The target is an RNA polymerase sigma factor 70 region 4 type 2 domain-containing protein from Candidatus Woesearchaeota, and the sequence used here may be only one domain of it. The binder is a nanobody (VHH), numbered sequentially along its chain rather than by an antibody scheme. All structures and effects below are model predictions, plausible but untested.

Target sequence: MGKKRKNSTNQRSELLRFLQKTYQITQEDLLILQKEKEKEKIEHQSHYIPVSIFAQSPLSSLEAITCFLRDIKNLKFADMEKILGRDQRVLSTTYRNAKKKHPSSIKTSKTRYYFPCHLISNKKLSVLENIVFYLKKEYKLSNSKIALELNKDPRTVWTVLNRIKQKENKK

Starting nanobody: QVQLVESGGGLVQAGDSLRLSCAASGRTSLILSMGWFRQAPGKERERVASIKIYNGITDYADSVKGRFTISRDNAKRTLYLQMNTLKPEDTAVYYCAAKVWIEGDYWGQGTQVTVSS

In silico complex, binder last:
């Protein structure tokens, strides 16, 4: 028998009631903690990019990052140079080329997966290699799931991961 | 290259509090997470607490939940571990560790924490 288990409408509500009853933690106390956690998450995520932007053909991974930081986060190219470790004129050219390919604003959709874009300052790995490796190691996603999230052929993901392994072995 | 230097260890009584510090220096921009590990004599090194640098998510070993709090000061590049309600079983050498993107793990030299009955 296959059953689709639908969690109760609010297991967090049940946990909340338990905490309130057992430990006398007020609902206000829990709300304050939730707000502080959310604020901390937002502040730290100023450089985190939703992985969904990388699935937008025809943009390259660097083009998607550049458009997101420019159009959505309103960063100057000089700021992006410090974060990404790439010359601001190269980033400006990247942005222009991206806008020719995709004139509208880059779309963001909700996702569980975020990428800290400053990691591409490590130039031992290509931009795509940094993204794929991060999803593999930090989110522990399968190759097929990574391919799905990035709108890439699974063979490409496999090839990228093998190149990374070879680079690790050579230092 | 990342260097980690712990401080704040010592001898305390059960029930006391202690605050460990870990100063990070060198090429710290690619640190993904930092954490505190401990190793008691004759035991394997175990994770005590960790924090992800860019989203602030923390994780704790069950044995220290509610007693220990990990935090960091980005401006000073310093990681802290506040240890409250210390027990003799918390006695160990405490190590600061950093997981650096691509480069792997870096460790400090350790600081001794001894909790007497």
């Amino acid at each position: 028998m296959g059953k689709k288990r639908k969690n109760s409408t609010n297991q967090r509500s049940e946990l909340l009631r338990f905490l309130q009853k057992t430990y006398q933690i007020t609902q206000e106390d829990l709300l304050i903690l939730q707000k502080e956690k959310e604020k901390e998450k937002i502040e730290h995520q100023s450089h985190y990019i939703p992985v969904s932007i990388f699935a937008q053909s025809p943009l390259s991974s660097l083009e998607a990052i550049t458009c997101f930081l420019r159009d959505i986060k309103n960063l100057k190219f000089a700021d992006m140079e410090k974060i990404l470790g790439r010359d601001q004129r190269v980033l400006s050219t990247t942005y222009r080329n991206a806008k020719k390919k995709h004139p509208s604003s880059i779309k963001t959709s909700k996702t569980r997966y975020y990428f800290p874009c400053h990691l591409i300052s490590n130039k031992k790995l290509s931009v795509l290699e940094n993204i794929v490796f991060y999803l593999k190691k930090e989110y522990k996603l399968s190759n097929s799931k990574i391919a799905l999230e990035l709108n890439k052929d699974p063979r490409t993901v496999w090839t990228v991961l093998n190149r990374i392994k070879q680079k690790e072995n050579k230092k | 290259q990342v260097q980690l230097v712990e401080s704040g260890g010592g001898l305390v009584q059960a029930g006391d509090s202690l605050r460990l510090s870990c100063a990070a220096s060198g090429r710290t921009s690619l640190i993904l997470s930092m954490g505190w590990f401990r190793q008691a004599p004759g035991k394997e090194r175990e994770r005590v607490a960790s924090i992800k640098i860019y989203n602030g998510i923390t994780d704790y070993a069950d044995s220290v939940k509610g007693r220990f709090t990990i935090s960091r000061d980005n401006a000073k590049r310093t990681l802290y571990l506040q240890m409250n309600t210390l027990k003799p079983e918390d006695t160990a050498v405490y190590y600061c560790a950093a997981k650096v993107w691509i480069e792997g793990d870096y460790w400090g030299q350790g600081t001794q924490v001894t909790v007497s009955s």

The site combines helical target residues, including His118, Leu119, Asn130, Phe133, Tyr134 and Glu138, with loop residues such as Leu125. In the starting nanobody's CDR1, Leu30 and Leu32 rest on the target's Leu119, and the Ser29 backbone hydrogen-bonds to His118. Tyr54 in CDR2 meets the target's Tyr48 and His118. In CDR3, Lys99 pairs with the target's Glu138, while Trp101 and Ile102 cover the nonpolar surface around its Phe133. Each design mutates the best sequence so far, called the parent.

## Design 1: Ile53→Ser/Trp101→Tyr

Ile53→Ser/Trp101→Tyr is predicted to bind worse than the starting nanobody, and no reliable pose emerges. Ile53 has no steady target contact, whereas Trp101 lies against the target's Leu119, Asn130, Phe133 and Tyr134 and hydrogen-bonds to Asn130. Tyrosine's smaller ring may not cover this surface, though Ser53 could also contribute.

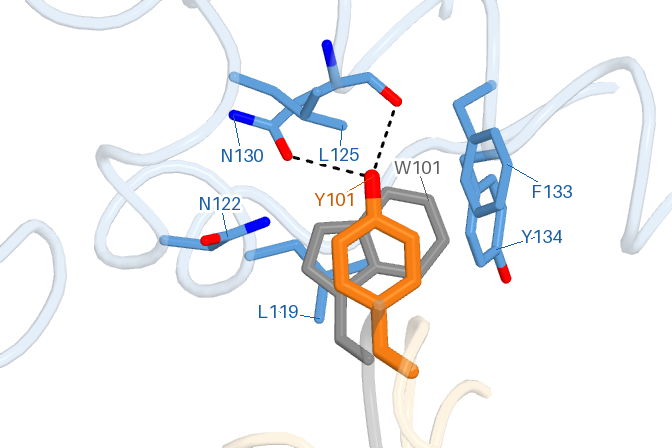
Trp101→Tyr near the target's Leu119, Asn130, Phe133 and Tyr134, with the old side chain gray, the new one orange and target residues blue. Each close-up shows one of several predicted models, with close polar atoms joined by dashes; only those that persist from model to model count as bonds in the text.

## Design 2: Leu32→Asp/Asn55→Phe

Predicted affinity is lower with Leu32→Asp/Asn55→Phe, and the binder's placement becomes uncertain. Aspartate replaces a nonpolar partner of the target's Leu119 with a charge, which is probably costly. Asn55 only grazes the target's Tyr48, so the phenylalanine's role is unclear.

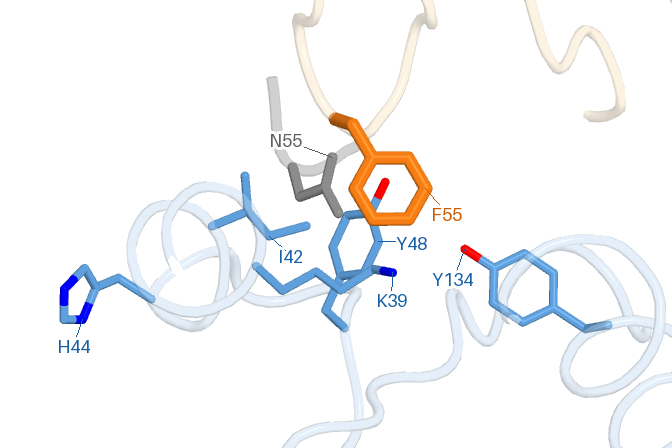
Asn55→Phe near the target's Ile42, His44 and Tyr48.

## Design 3: Trp101→Ile/Ile102→Leu

Trp101→Ile/Ile102→Leu is predicted to bind worse, without a dependable pose. Both positions stay hydrophobic, but isoleucine lacks the indole's breadth and cannot hydrogen-bond through its side chain to the target's Asn130. Leucine also reshapes the group that meets the target's Leu125 and Phe133. Hydrophobicity alone seems insufficient here.

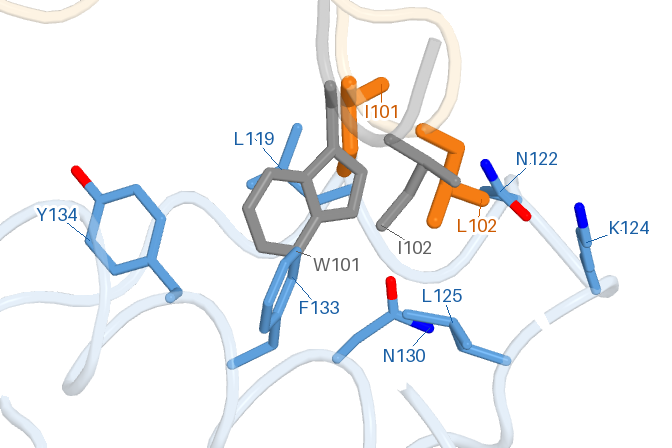
Trp101→Ile/Ile102→Leu laid onto the parent's pose, near the target's Leu125, Asn130 and Phe133.

## Design 4: Leu32→Asn/Ile102→Val

With Leu32→Asn/Ile102→Val, predicted affinity is lower and the complex is unresolved. Asparagine offers a polar amide to the target's Leu119, and valine offers less surface to its Leu125 and Phe133. Either could weaken the nonpolar packing.

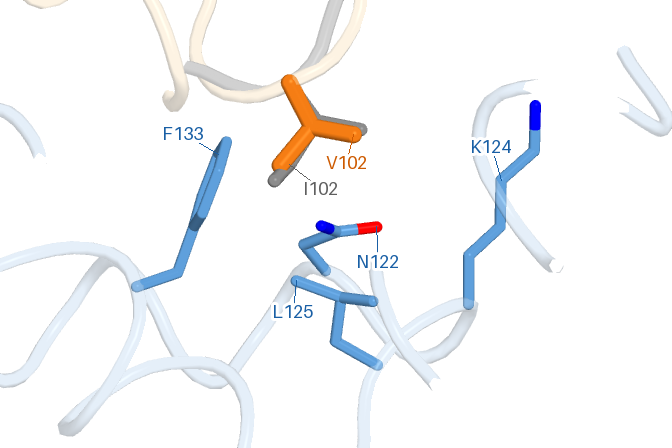
Ile102→Val near the target's Leu125 and Phe133.

## Design 5: Asn55→Phe/Trp101→Ile

The Asn55→Phe/Trp101→Ile design is predicted to bind worse and cannot be placed with confidence. A ring at the peripheral position 55 does not appear to compensate for removing the indole from the target's Phe133 and Tyr134. The two effects cannot be separated.

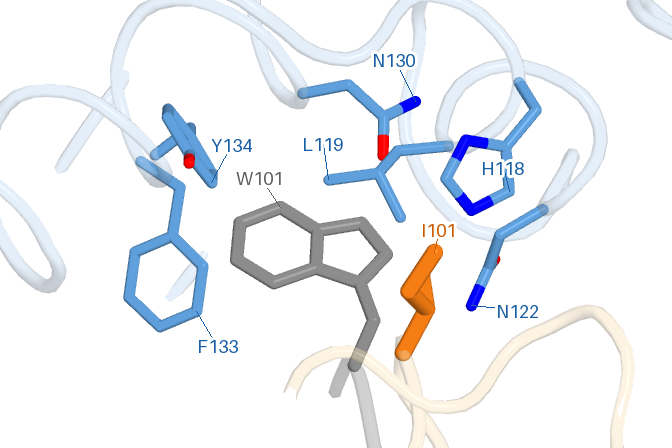
Trp101→Ile laid onto the parent's pose, near the target's Leu119, Phe133 and Tyr134.

## Design 6: Tyr54→Pro/Lys99→Thr

Tyr54→Pro/Lys99→Thr lowers predicted affinity and leaves the pose in doubt. Tyr54 lies against the target's Tyr48 and His118 and hydrogen-bonds to the latter; proline removes that ring and constrains the backbone. Threonine, short and neutral, cannot reproduce the salt bridge from Lys99 to the target's Glu138.

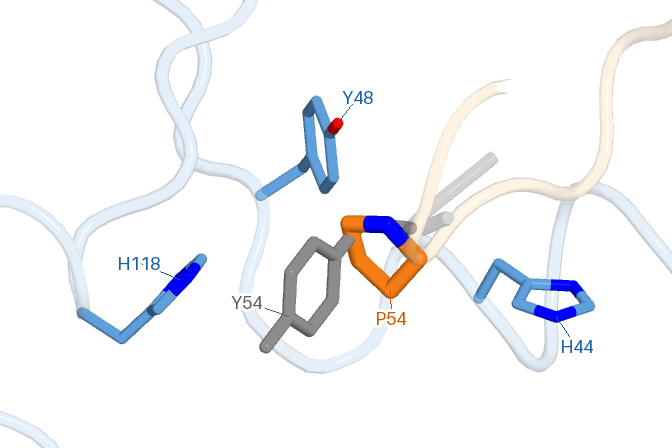
Tyr54→Pro laid onto the parent's pose, near the target's His44, Tyr48 and His118.

## Design 7: Lys99→Ser/Trp101→Ile

Lys99→Ser/Trp101→Ile is predicted to bind worse, again with no settled orientation. CDR3 gives up both the charge facing the target's Glu138 and the indole beside its Phe133, and either loss could be responsible. The starting nanobody remains the parent.

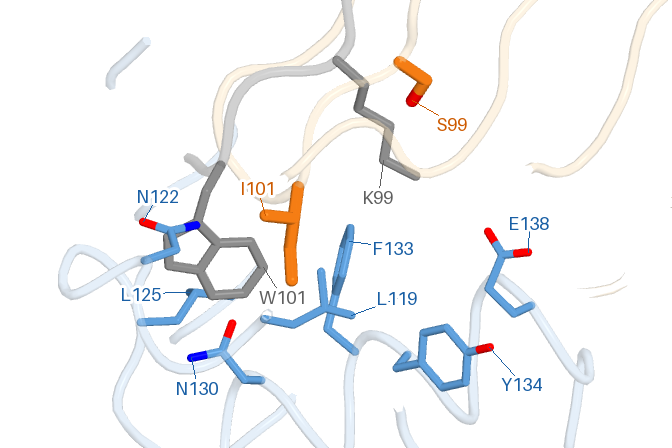
Lys99→Ser/Trp101→Ile near the target's Asn130, Phe133, Tyr134 and Glu138.

## Design 8: Ile102→Phe

Ile102→Phe is predicted to bind better and becomes the parent. Isoleucine reaches only the target's Leu125 and Phe133. In a shifted pose, phenylalanine keeps these partners, adds Lys124, Lys167 and Glu168, and both touches Lys171 and hydrogen-bonds to it through the backbone. The binder's Trp101 also gains contact with the target's Asn122.

This single mutation accounts for the gain. The larger ring probably fills space that isoleucine leaves open, where the aliphatic stems of charged side chains extend the nonpolar surface.

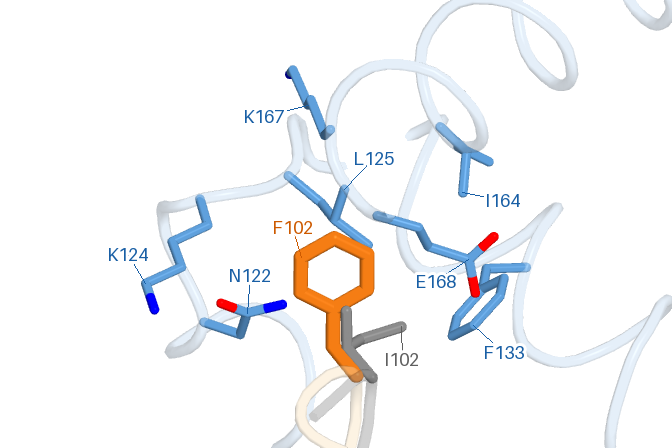
Ile102→Phe, with the old binder laid onto the new pose, near the target's Lys124, Leu125, Phe133, Lys167 and Glu168.

## Design 9: Leu32→Gly/Phe102→Leu

Predicted affinity is far lower for Leu32→Gly/Phe102→Leu, which has no trustworthy pose. Leu32 now only brushes the target's Leu119 and Glu138, so the likelier cause is losing the ring that reaches from the target's Leu125 to its Glu168. Glycine may also loosen CDR1.

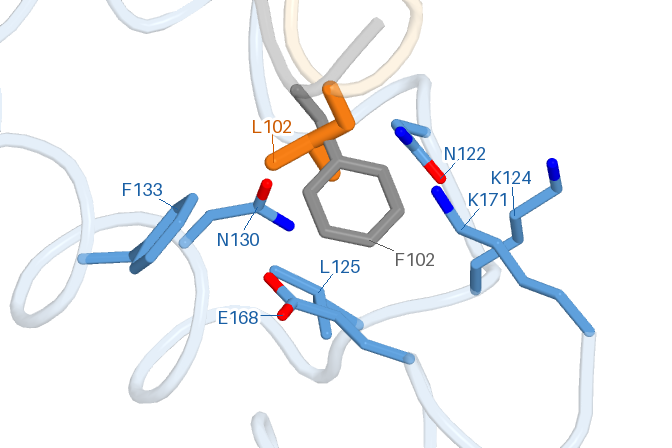
Phe102→Leu near the target's Leu125, Phe133, Glu168 and Lys171.

## Design 10: Leu32→Thr/Phe102→Val

Leu32→Thr/Phe102→Val is predicted to bind worse, in a shifted pose. Thr32 makes no lasting target contact. Val102 meets the target's Asn122, Leu125 and Phe133 but loses Lys124, Lys167, Glu168 and Lys171, suggesting that a small hydrophobic residue covers only part of this patch. The contacts do not explain why the drop is smaller than in design 9.

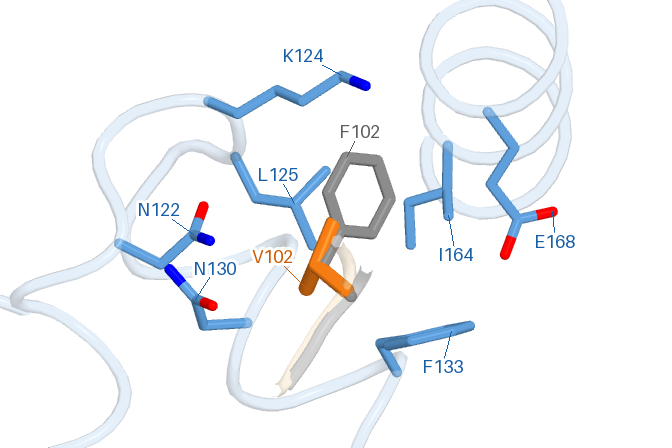
Phe102→Val near the target's Asn122, Leu125 and Phe133.

## Design 11: Leu30→Val/Gly56→Lys

Predicted affinity is higher with Leu30→Val/Gly56→Lys, and both mutations are carried forward. Leu30 rests on the target's Leu119 and Asn122, whereas Val30 meets Ser121 and Asn122. Gly56 skims the target's Ile42, and Lys56 has no steady partner.

The pose shifts, and the binder's unchanged Glu103 now lies against the target's Lys124, forms a salt bridge with it and makes a backbone hydrogen bond to Lys171. The benefit may therefore come from reseating CDR3, though neither mutation can be credited alone.

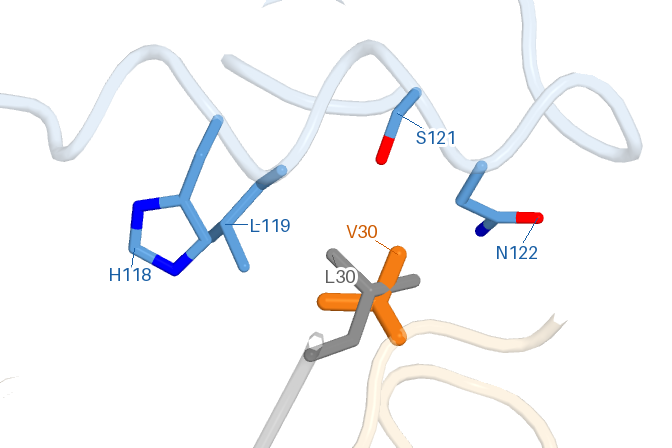
Leu30→Val near the target's Leu119, Ser121 and Asn122.

## Design 12: Val30→Ser/Trp101→Ile

Val30→Ser/Trp101→Ile is predicted to bind far worse, and its position on the target is undetermined. In the parent, both residues touch the target's Asn122, and Trp101 also spans Leu119, Phe133 and Tyr134 while hydrogen-bonding to Asn130. Shrinking both side chains probably strips support from this shared surface.

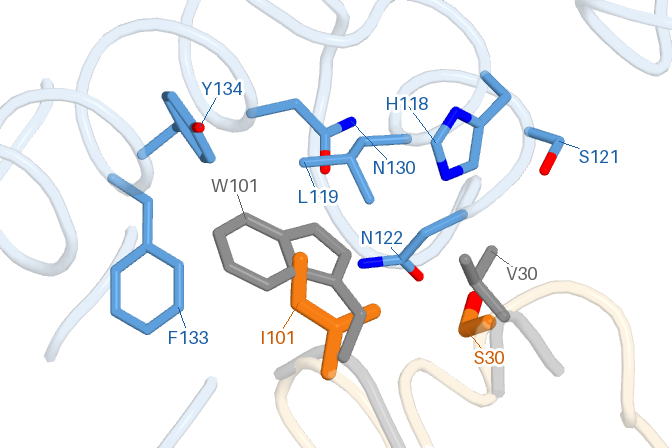
Val30→Ser/Trp101→Ile laid onto the parent's pose, near the target's Ser121, Asn122, Phe133 and Tyr134.

## Design 13: Phe102→Ser/Glu103→Arg

For Phe102→Ser/Glu103→Arg, predicted affinity is far lower and no convincing complex forms. Serine is too small and polar to replace the ring on the target's Leu125 and Phe133. Arginine reverses the charge paired with the target's Lys124, plausibly turning attraction into repulsion.

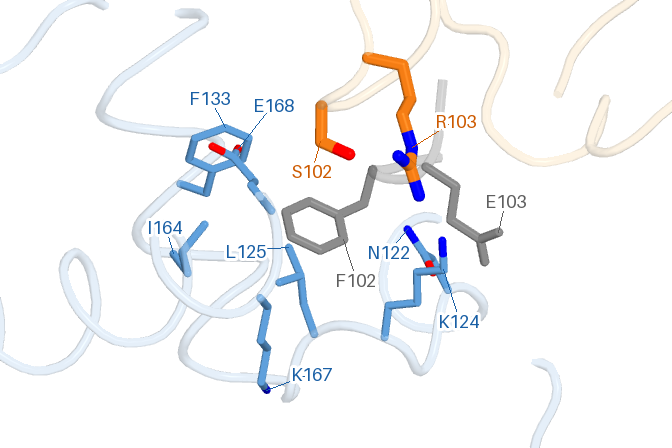
Phe102→Ser/Glu103→Arg near the target's Lys124, Leu125 and Phe133.

## Design 14: Trp101→Tyr/Phe102→Glu

Trp101→Tyr/Phe102→Glu is predicted to bind far worse, with an unreliable pose. Tyrosine shrinks the ring beside the target's Phe133 and Tyr134. Glutamate might seem to suit the target's Lys124 and Lys167, but it would also face Leu125, Phe133 and the like-charged Glu168.

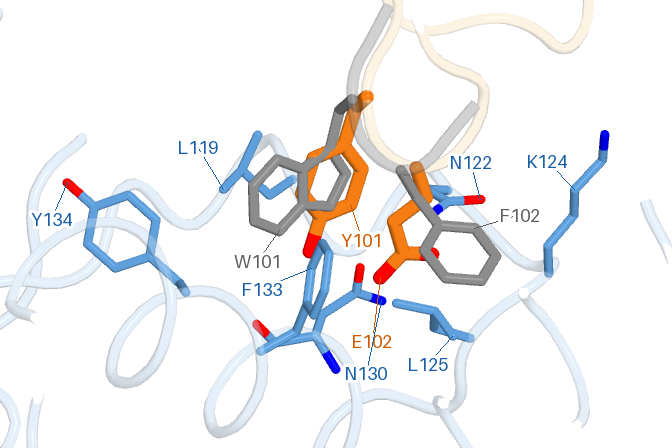
Trp101→Tyr/Phe102→Glu laid onto the parent's pose, near the target's Leu125, Phe133 and Tyr134.

## Design 15: Val30→Met/Glu103→Leu

Val30→Met/Glu103→Leu is predicted to bind worse. The pose shifts, and Met30 touches the target's Leu119 and Asn122, as the original leucine does, leaving Ser121. Leu103 keeps the backbone hydrogen bond to the target's Lys171 but loses the packing and salt bridge with Lys124.

The binder's Leu32, Lys99 and Trp101 recover their starting interactions with the target's Leu119, Glu138 and Asn130, respectively. These apparently do not offset the losses, which suggests that the parent's arrangement around Lys124 is worth more.

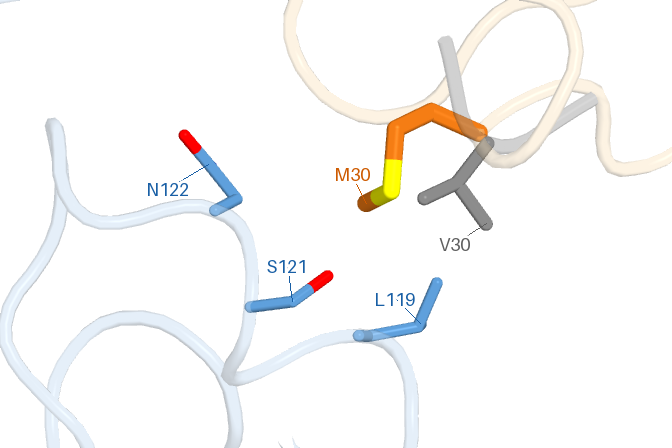
Val30→Met, with the old binder laid onto the new pose, near the target's Leu119, Ser121 and Asn122.

## Design 16: Phe102→Arg

Phe102→Arg alone makes predicted affinity far lower and leaves no well-defined pose. Arginine is large, but it would bring a positive charge against the target's Leu125 and Phe133, close to Lys124 and Lys167. Size therefore seems useful here only when the side chain is also nonpolar.

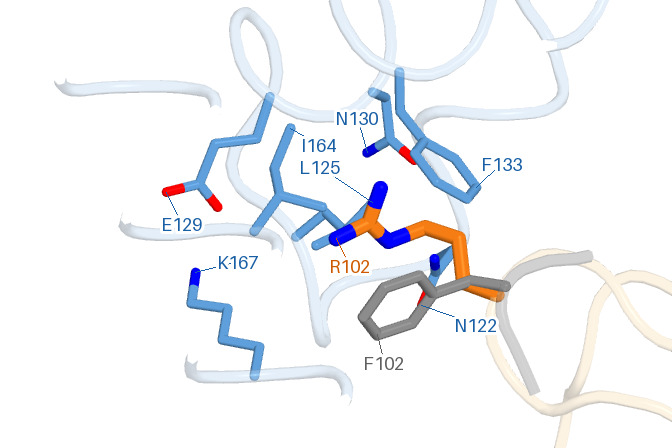
Phe102→Arg laid onto the parent's pose, near the target's Leu125, Phe133 and Lys167.

## Design 17: Asn55→Val/Ile57→Asp

Asn55→Val/Ile57→Asp is predicted to bind far better, and both mutations are kept. Asn55 makes only glancing contact with the target's Glu40, whereas Val55, in a shifted pose, sits against Lys41 and Ile42. Valine's compact nonpolar side chain plausibly suits the lysine stem and the isoleucine. Neither Ile57 nor Asp57 contacts the target steadily, but an indirect contribution from aspartate cannot be excluded.

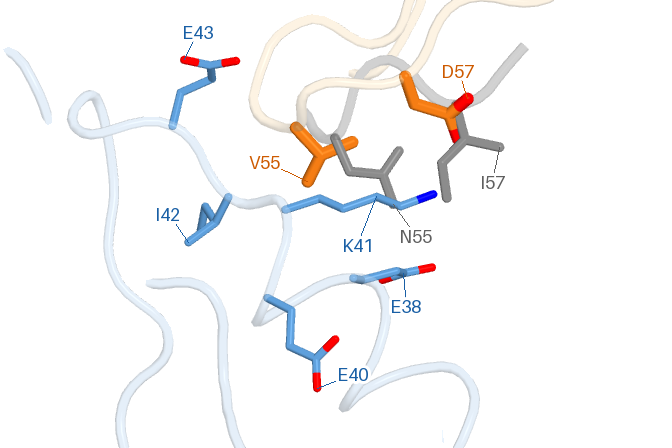
Asn55→Val/Ile57→Asp near the target's Glu40, Lys41, Ile42 and Glu43.

## The resulting design and the target's preferences

Design 17 is the best overall. It carries Leu30→Val/Asn55→Val/Gly56→Lys/Ile57→Asp/Ile102→Phe and is predicted to bind far better than the starting nanobody, with a confidently modelled interface.

Final nanobody: QVQLVESGGGLVQAGDSLRLSCAASGRTSVILSMGWFRQAPGKERERVASIKIYVKDTDYADSVKGRFTISRDNAKRTLYLQMNTLKPEDTAVYYCAAKVWFEGDYWGQGTQVTVSS

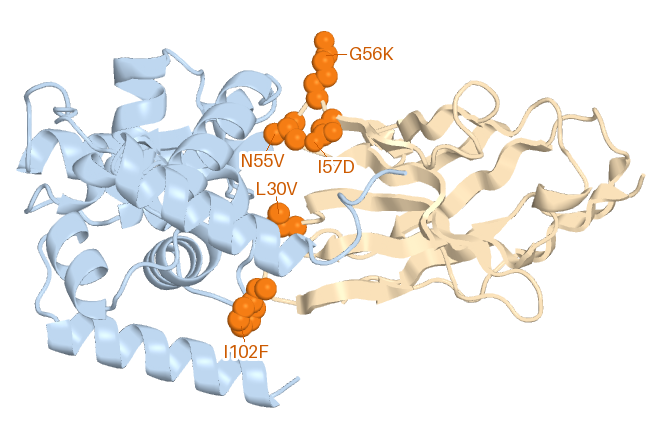
The final complex, with the target pale blue, the binder pale orange and side chains that differ from the start as orange spheres.

The predictions favor adjacent aromatic residues in CDR3. Trp101 covers the target's Leu119, Asn122, Phe133 and Tyr134 and hydrogen-bonds to Asn130; every design replacing it fares worse, though always alongside another mutation. Phe102 has the most direct support, and lies between the target's Leu125 and Phe133 and the stems of Lys124, Lys167 and Glu168. Beside it, an acidic residue at 103 complements the target's Lys124.

Around this core, the predictions favor compact nonpolar side chains, each introduced only as part of a pair: Val30 against the target's Ser121 and Asn122, and Val55 against its Lys41 and Ile42. Tyr54 rests on the target's His118, and CDR2 also attaches through backbone-to-backbone hydrogen bonds, from Tyr54 to the target's Glu43 and from Lys56 to its Lys41. The starting contacts of the binder's Leu32 and Lys99 are not prominent in the final interface, although no design replacing either improves on its parent.

The changes to avoid, on these predictions, are smaller side chains at 101, smaller, polar or charged ones at 102, and loss of the negative charge at 103. Designs with phenylalanine at 55 or proline at 54 are also disfavored, though their accompanying mutations may be responsible.